Scientist: How does a nanobody hold a surface where exposed strands and greasy side chains sit among charged ones? That is the problem posed by this Arm DNA-binding domain-containing protein from Acinetobacter.

The target is MAKQSNKLTAKTVKNLEFDENKSNKYSDGGGLYLFTHKNGSKYWRMDYRRPITQKRNTLALGTYPQITLEQARIKRDEVKKM

The starting nanobody is EVQLVESGGGLVQPGGSLRLSCAASGFTFRKYTMAWFRQAPGKEREGVSGIFVRIEVTYYADSVKGRFTISSDNAKNTVYLQMNSLRPEDTAVYYCARVAKRGYFGFDESYFAYWGKGTLVTVSS

A model of the two together, with the target as the first chain:
């Protein structure tokens, strides 16, 4: 069962910035997070475990604001159905 | 029948760039993960990058992150690999591959049923 999801808001995502003193990963739940890069870009990413090796992969879902919070959530949910 | 045809390989100097293309036919392009693999002389074939075309979800091997970009053009049934900041160790035959079944995000070759013949990339000064 998925833990709490949809933790971020559009306002929060717009205002988040890189901070060298933080992890710069802001979870929305269900494996989805926003990553704030030192170059000023914000990336939607998702943790994924490879079936057999159990190694984690990071999936890239796109860049904010071209990919909105709602669009990123749709991609997360589609990946989880797979 | 499923066909995958790679192109764009060639000789390039270190630090240079190349763009590979994989033209796909014989299946509903957007429904599958497509991936690039490579095999250097005397080494085992390894995964490079993958894309699930329908929603443009991408992933990369650690050795190429930040230098290579995978993309697709659904209208042309084509997957691209943009390779920047090339190094001699990127020298290999590059293969395009399609997963056997939908819903895989990885580099285990046993999950890939269809392969192109490859295109040679040589990075040499």
């Amino acid at each position: 069962m998925a833990k709490q999801s949809n933790k971020l808001t559009a306002k929060t995502v717009k205002n988040l910035e890189f901070d060298e003193n933080k992890s710069n990963k802001y979870s929305d739940g269900g494996g989805l997070y926003l990553f704030t890069h030192k170059n000023g870009s914000k990336y939607w990413r998702m943790d994924y475990r490879r079936p057999i090796t159990q190694k984690r992969n990071t999936l890239a879902l796109g860049t904010y604001p071209q990919i909105t919070l709602e669009q990123a959530r749709i991609k997360r949910d589609e990946v989880k159905k797979m | 029948e499923v066909q995958l045809v790679e192109s764009g390989g060639g000789l390039v100097q270190p630090g240079g760039s190349l763009r590979l293309s994989c033209a796909a036919s014989g299946f509903t392009f957007r429904k599958y993960t497509m991936a690039w693999f490579r095999q250097a002389p005397g080494k085992e074939r390894e995964g490079v990058s993958g894309i699930f075309v329908r929603i443009e979800v991408t992933y990369y091997a650690d050795s190429v992150k930040g230098r290579f970009t995978i993309s697709s053009d659904n209208a042309k049934n084509t997957v691209y690999l943009q390779m920047n900041s090339l190094r001699p160790e990127d020298t290999a035959v590059y293969y395009c591959a399609r997963v056997a079944k939908r819903g895989y995000f990885g580099f285990d070759e046993s999950y890939f049923a269809y392969w192109g013949k490859g295109t040679l990339v040589t990075v040499s000064s």

Colleague: Structures and outcomes here all come from computation, with no lab measurement. Numbering runs sequentially along each chain, not by an antibody scheme. The binder's CDR2 lies along a target strand and reaches the helix bearing K75 and E78. From CDR3, F105 rests against the target's Y48, L59, V79 and M82. Each step is compared with the running best.

Scientist: Is the I55T/F107L/Y111L variant predicted to lose affinity?

Colleague: Yes, a great deal, and no reliable pose emerges. In CDR2, I55 lay against the target's K75 and E78, with a backbone hydrogen bond to K75. In CDR3, F107 grazed the target's R50 and Y111 leaned on its I52. Threonine offers less greasy surface than isoleucine, but this step cannot separate the swaps.

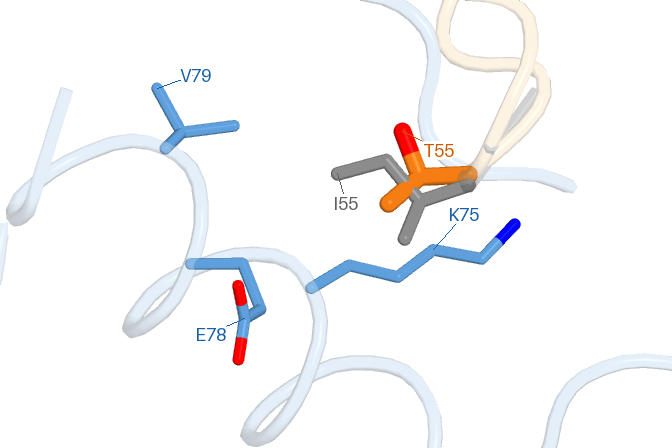
I55T on the starting pose near target K75, E78 and V79, with the old side chain gray, the new orange and target residues blue. These views use one predicted model apiece and draw its polar contacts as dashes; a bond that most other predictions lack is treated as absent in the text.

Scientist: If Y111L alone were made, would it be expected to lose grip?

Colleague: No, its predicted grip tightens, and the swap is kept. Leucine still meets the target's I52, and the binder's F105 gains a backbone hydrogen bond to target Y48. A smaller aliphatic side chain may fit that isoleucine more comfortably.

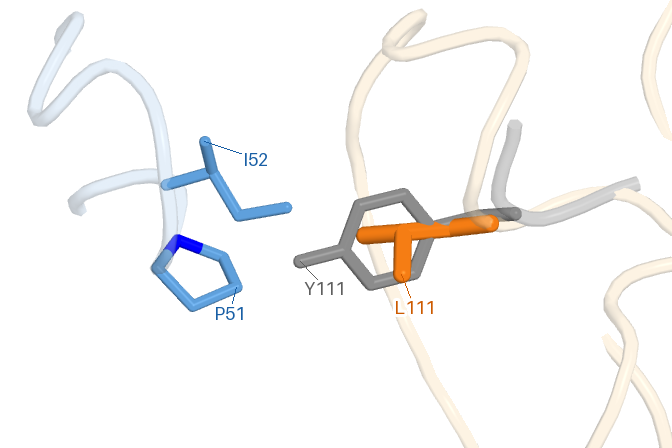
Y111L beside target P51 and I52.

Scientist: With V57F, is modelled binding tightened or loosened?

Colleague: Greatly loosened, by the look of it. This CDR2 valine nestles against the target's L59 and L61, whereas phenylalanine yields no dependable pose. The ring probably needs more room than there is.

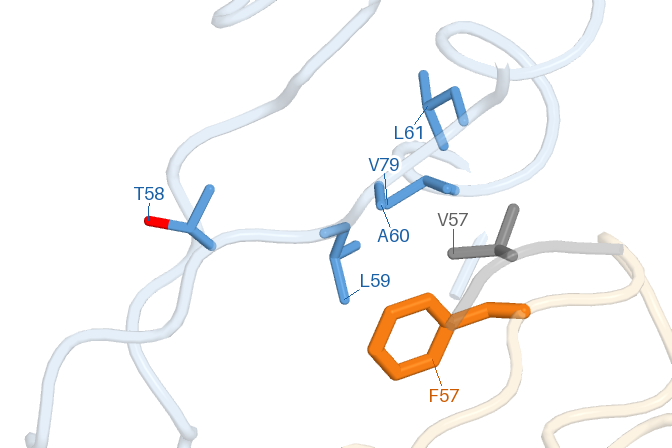
V57F among target L59, L61 and V79.

Scientist: Is Y104R/F107L/D108E, all in CDR3, predicted to strengthen or weaken binding?

Colleague: To strengthen it, so all three carry forward. D108 only brushed the target's I52. The longer glutamate lies along that loop from R50 to T53, hydrogen bonding to T53 and to the backbone of I52 and T53. L107 settles against target R50, while R104 gives up tyrosine's contact with target P51 and grazes M82. The glutamate looks important, though it isn't isolated here. With both leucines now accepted, I55T becomes the likeliest cause of the first step's loss.

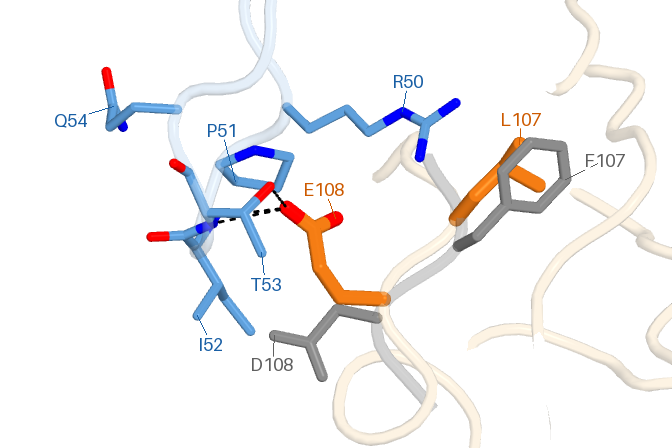
D108E and F107L beside target R50, P51, I52 and T53.

Scientist: Say whether Y59K raises predicted binding.

Colleague: It doesn't; it lowers it sharply, leaving no trustworthy pose. The binder's Y59, in CDR2, covers the target's Y48 and L59. A flexible, charged lysine is presumably a poor substitute for a ring on that hydrophobic patch.

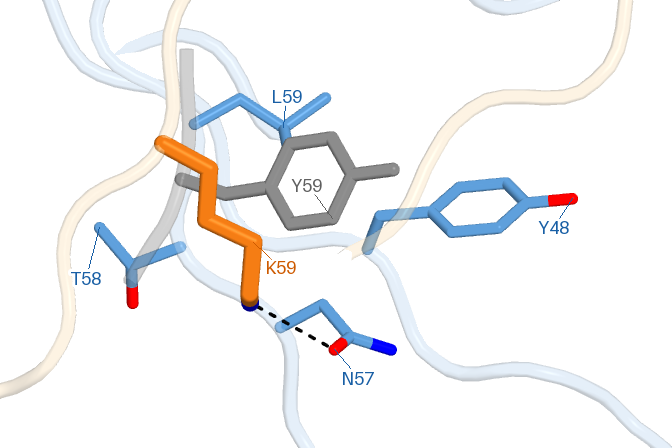
Y59K near target Y48, N57 and L59.

Scientist: Does R54M/Y59F lose affinity in the predictions?

Colleague: Yes, heavily, and the placement becomes uncertain. In CDR2, R54 formed a salt bridge with target E78, which methionine cannot make. Phenylalanine keeps the ring that met target Y48 and L59 but drops the hydroxyl. I suspect the salt bridge, though either swap could be responsible.

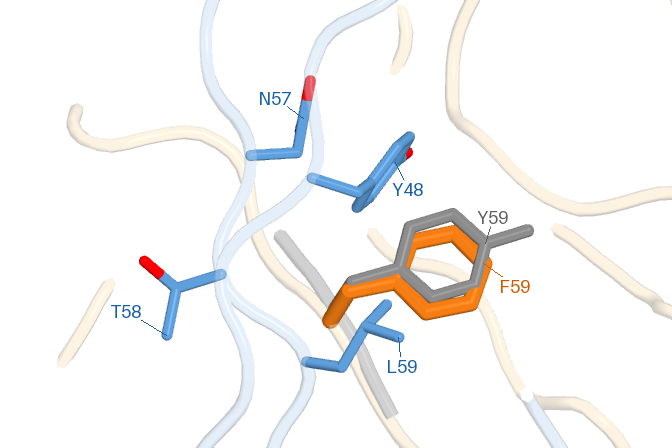
Y59F near target Y48, N57 and L59.

Scientist: Would E56I/Y59Q/R104S be expected to lose grip?

Colleague: Yes, its modelled grip loosens. In CDR2, E56 hardly met the target, while I56 makes a backbone hydrogen bond to its K75. Q59 hydrogen bonds to target N57 and still touches L59, but leaves Y48. S104 loses arginine's faint touch on target M82. The new hydrogen bonds may not repay the lost packing, but the blame can't be assigned.

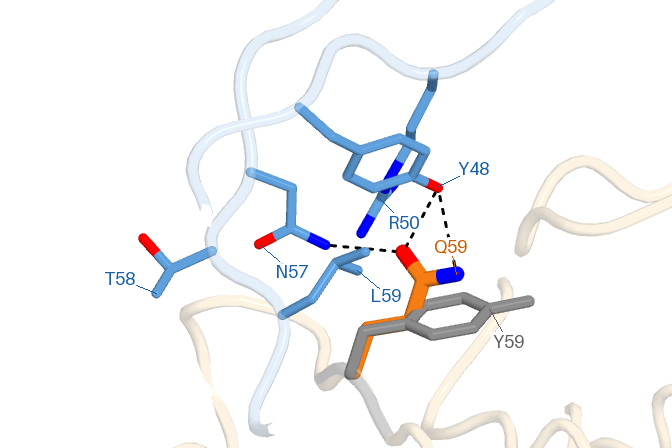
Y59Q near target Y48, N57 and L59.

Scientist: With T58L, is predicted binding tightened or loosened?

Colleague: Much loosened, it seems. Either residue at this CDR2 position pairs backbone to backbone with target A60, and the binder's L107 slips off target R50. The contacts don't explain so large a drop. Threonine's beta branching may help hold the strand in shape.

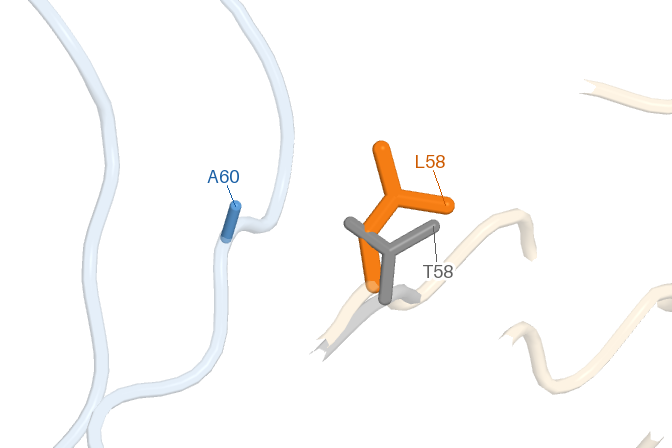
T58L opposite target A60.

Scientist: Is L107V predicted to strengthen or weaken binding?

Colleague: To weaken it. Valine keeps the contact with target R50 and adds Y48, but elsewhere the binder's Y59, F105 and L111 lose contact with target L59, V79 and P51, respectively. Perhaps the shorter side chain makes the neighbouring residues sit differently.

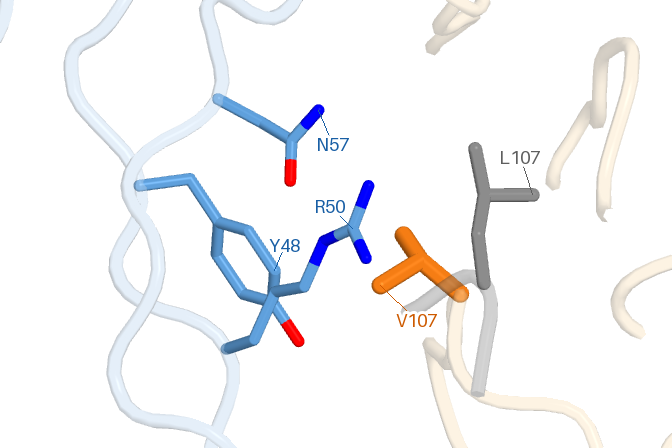
L107V near target Y48, R50 and N57.

Scientist: Say whether F105P/E108D/L111Y raises computed binding.

Colleague: It doesn't; it falls a long way. Of the target's Y48, L59, V79 and M82, which phenylalanine spanned, proline retains only L59. D108 loses glutamate's hydrogen bonds to the target loop, and Y111 merely skims P51 and I52, where leucine sat snugly. All three thin the interface, so each may contribute.

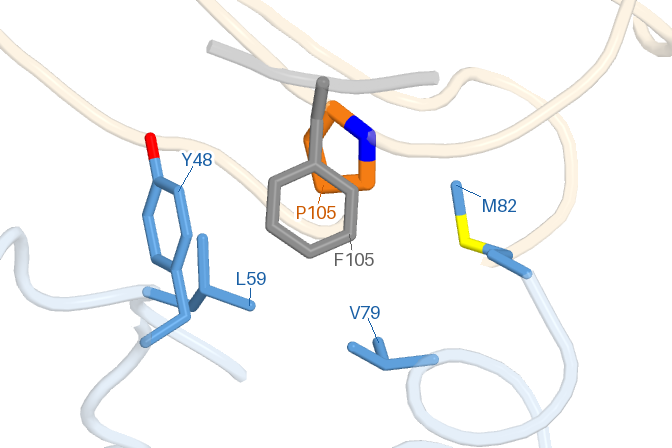
F105P facing target Y48, L59, V79 and M82.

Scientist: Is the F52I variant predicted to lose affinity?

Colleague: No, it is predicted to gain, and becomes the running best. Both side chains at this CDR2 position touch target M82, and the binder's V57 now also reaches target K75. Removing the ring may let CDR2 settle closer to the helix.

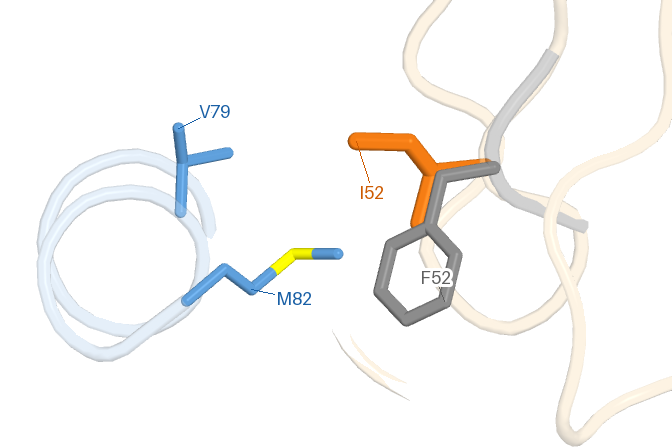
F52I beside target V79 and M82.

Scientist: If T33I/G103L were made, would its modelled grip slip?

Colleague: No, it would tighten, and both swaps stay. In CDR3, glycine hardly reached target M82, whereas leucine presses against it, a natural partner for methionine. In CDR1, position 33 only brushes M82 before and after. The contacts point toward L103, without isolating it.

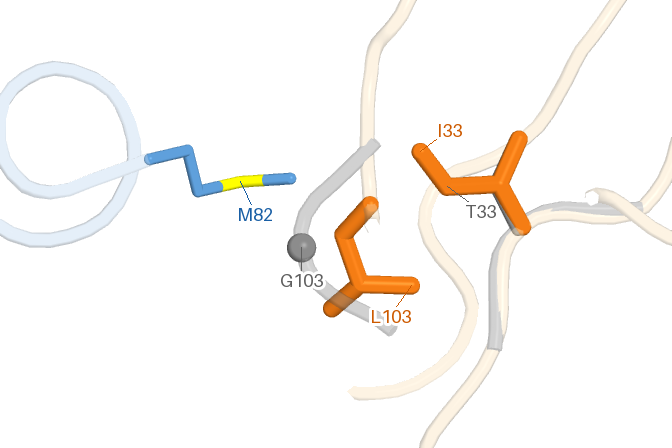
G103L and T33I around target M82.

Scientist: With I33F, is computed binding tightened or loosened?

Colleague: Loosened considerably, by the look of it. Phenylalanine loses even isoleucine's light touch on target M82. The binder's L103 leaves M82, its L107 leaves R50, and its framework Y60 loses a backbone hydrogen bond to target N57. The ring may crowd the binder's own loops.

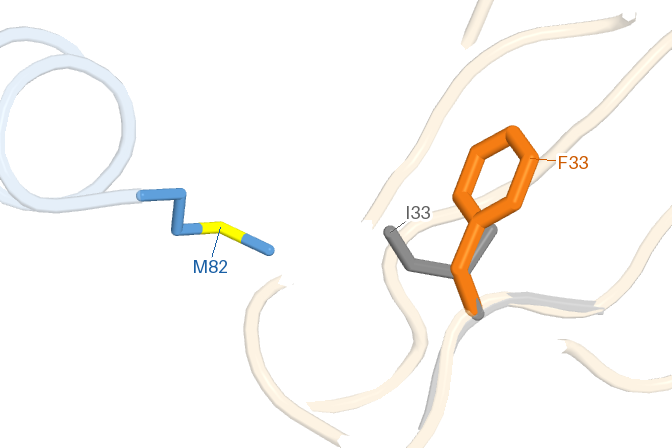
I33F near target M82.

Scientist: Is V57M predicted to strengthen or weaken binding?

Colleague: To weaken it severely, with no credible pose. Valine fits among the target's L59, L61 and K75. Methionine is also hydrophobic but longer, so, as with phenylalanine, size is the likely trouble.

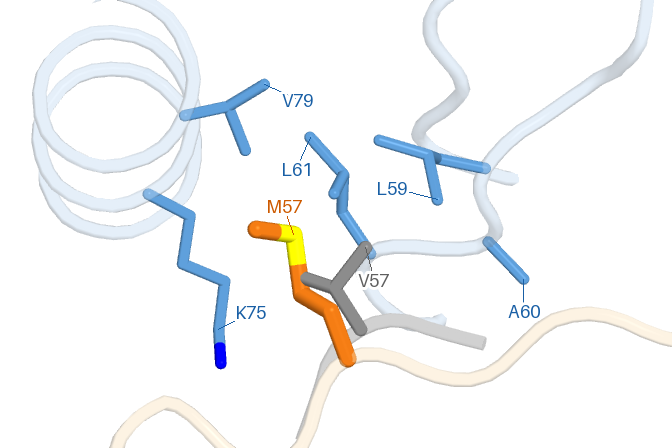
V57M among target L59, L61 and K75.

Scientist: Say whether V57A/L111I raises predicted binding.

Colleague: It doesn't; it lowers it. Alanine keeps target L59 but no longer reaches L61 or K75, while I111 meets target P51 and I52 as leucine did. An underfilled site at binder position 57 is the plausible reading, though the swaps come together.

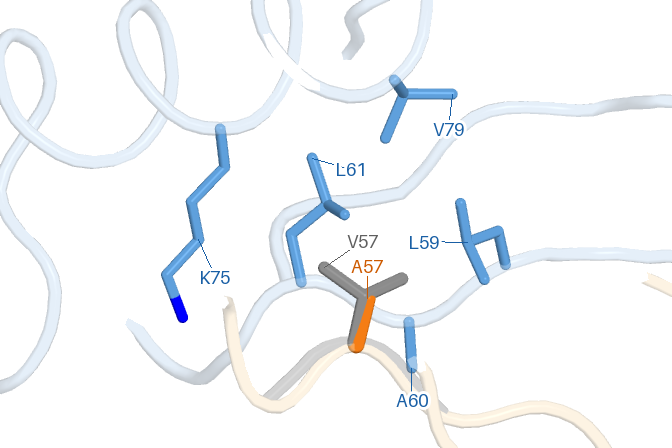
V57A among target L59, L61 and K75.

Scientist: Does E108D by itself lose modelled affinity?

Colleague: Yes, predicted affinity drops. Aspartate still touches target I52 but loses R50 and the hydrogen bonds to I52 and T53. The binder's L103 also leaves target M82. The charge is unchanged, so glutamate's extra reach appears to matter.

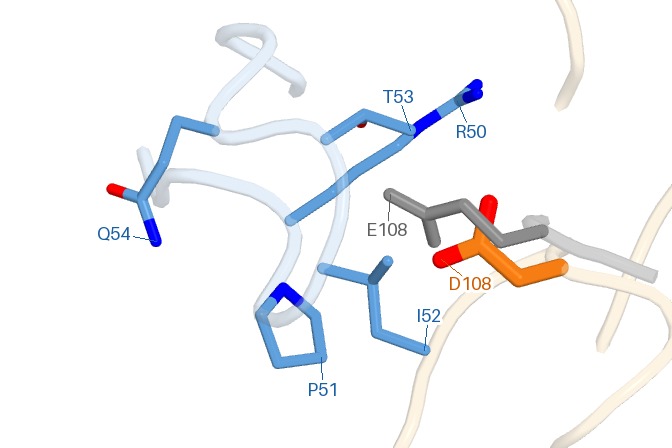
E108D beside target R50, I52 and T53.

Scientist: Would E108Y be expected to lose grip?

Colleague: Yes, the predicted grip loosens. Tyrosine lies against target R50, P51 and I52 and hydrogen bonds to T53, but the bonds to the loop's backbone disappear. The binder's L103, L107 and L111 also lose packing. Reach seems insufficient without a carboxylate to accept those backbone hydrogen bonds.

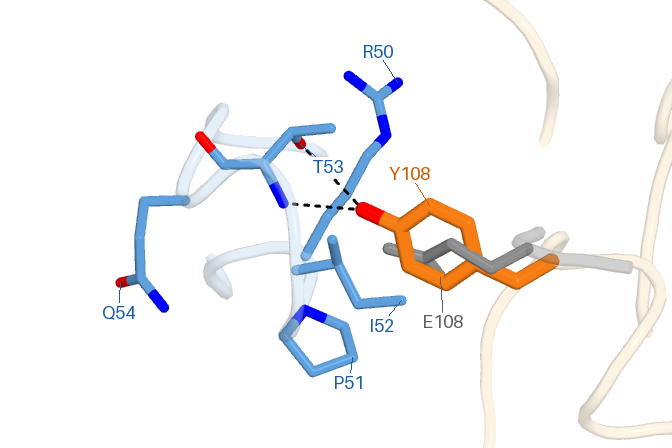
E108Y beside target R50, P51, I52 and T53.

Scientist: With Y59N/F105N/L107G, is modelled binding tightened or loosened?

Colleague: Drastically loosened, and the binder shifts position. N59 trades packing on target L59 for hydrogen bonds to T53 and N57. N105 and G107 make no lasting contact, abandoning the target's hydrophobic patch and R50, and the binder's E108 lets go of target I52. Stripping so much nonpolar surface at once probably unseats it.

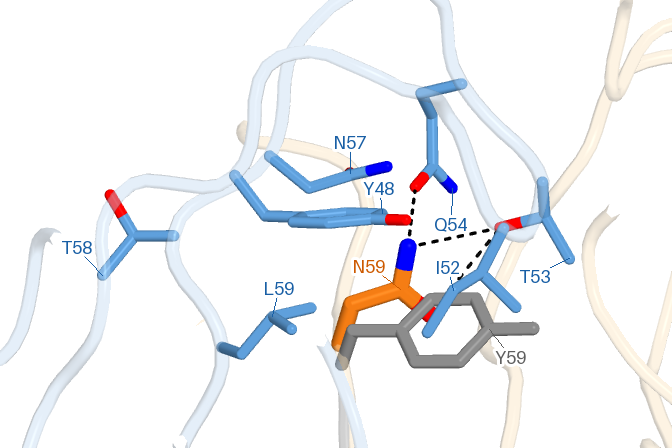
Y59N near target T53, N57 and L59.

Scientist: Is Y59W predicted to strengthen or weaken binding?

Colleague: Neither; predicted binding stays about the same, so tyrosine remains. Tryptophan keeps the contact with target L59 and extends to Y48. A larger aromatic ring seems to fit here without any clear benefit.

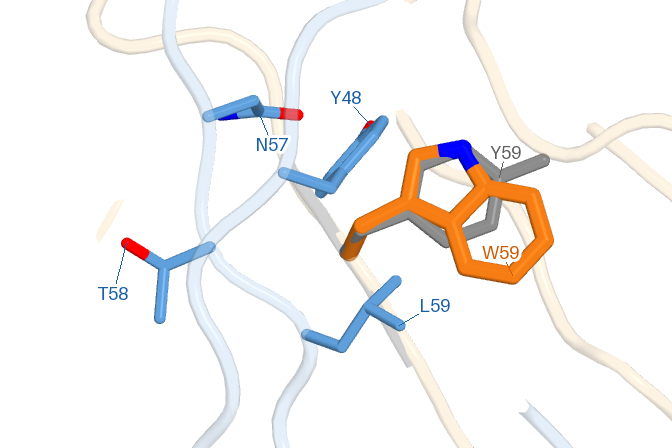
Y59W near target Y48, N57 and L59.

Scientist: Which design comes out best overall?

Colleague: The one carrying T33I/F52I/G103L/Y104R/F107L/D108E/Y111L. It is predicted to bind far better than the start, with a confidently modelled interface.

Its sequence is EVQLVESGGGLVQPGGSLRLSCAASGFTFRKYIMAWFRQAPGKEREGVSGIIVRIEVTYYADSVKGRFTISSDNAKNTVYLQMNSLRPEDTAVYYCARVAKRLRFGLEESLFAYWGKGTLVTVSS

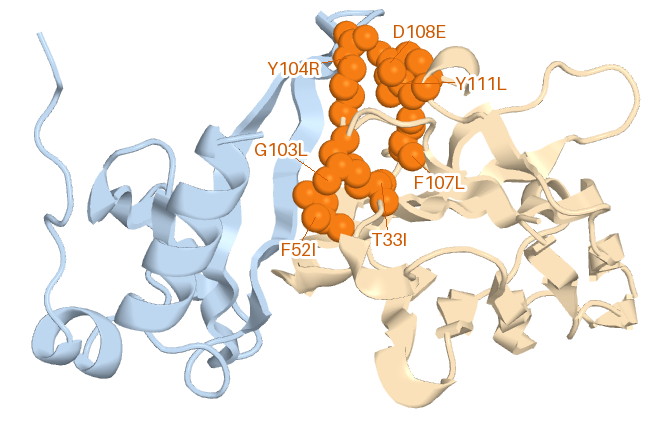
The final complex, with the target pale blue, the binder pale orange and side chains that differ from the start as orange spheres.

Scientist: So what does this target want from a binder?

Colleague: In CDR2, the predictions favor valine at 57, sized to fit the target's L59, L61 and K75, threonine at 58, paired with the A60 backbone, and tyrosine or tryptophan at 59, over target L59. They also favor keeping R54 and I55 against the target helix, though those change only alongside other swaps.

In CDR3, they favor glutamate at 108, reaching the backbone of target I52 and T53, and, on evidence from combined swaps, F105 across the target's Y48, L59, V79 and M82. Around these they prefer aliphatic side chains: binder I52 and probably L103 against target M82, L107 against R50, and L111 against P51 and I52.

They disfavor extra bulk at binder position 57, a ring at 33, leucine at 58, lysine at 59, shorter side chains at 107 or 108, tyrosine at 108, and trading the central hydrophobic contacts for polar ones.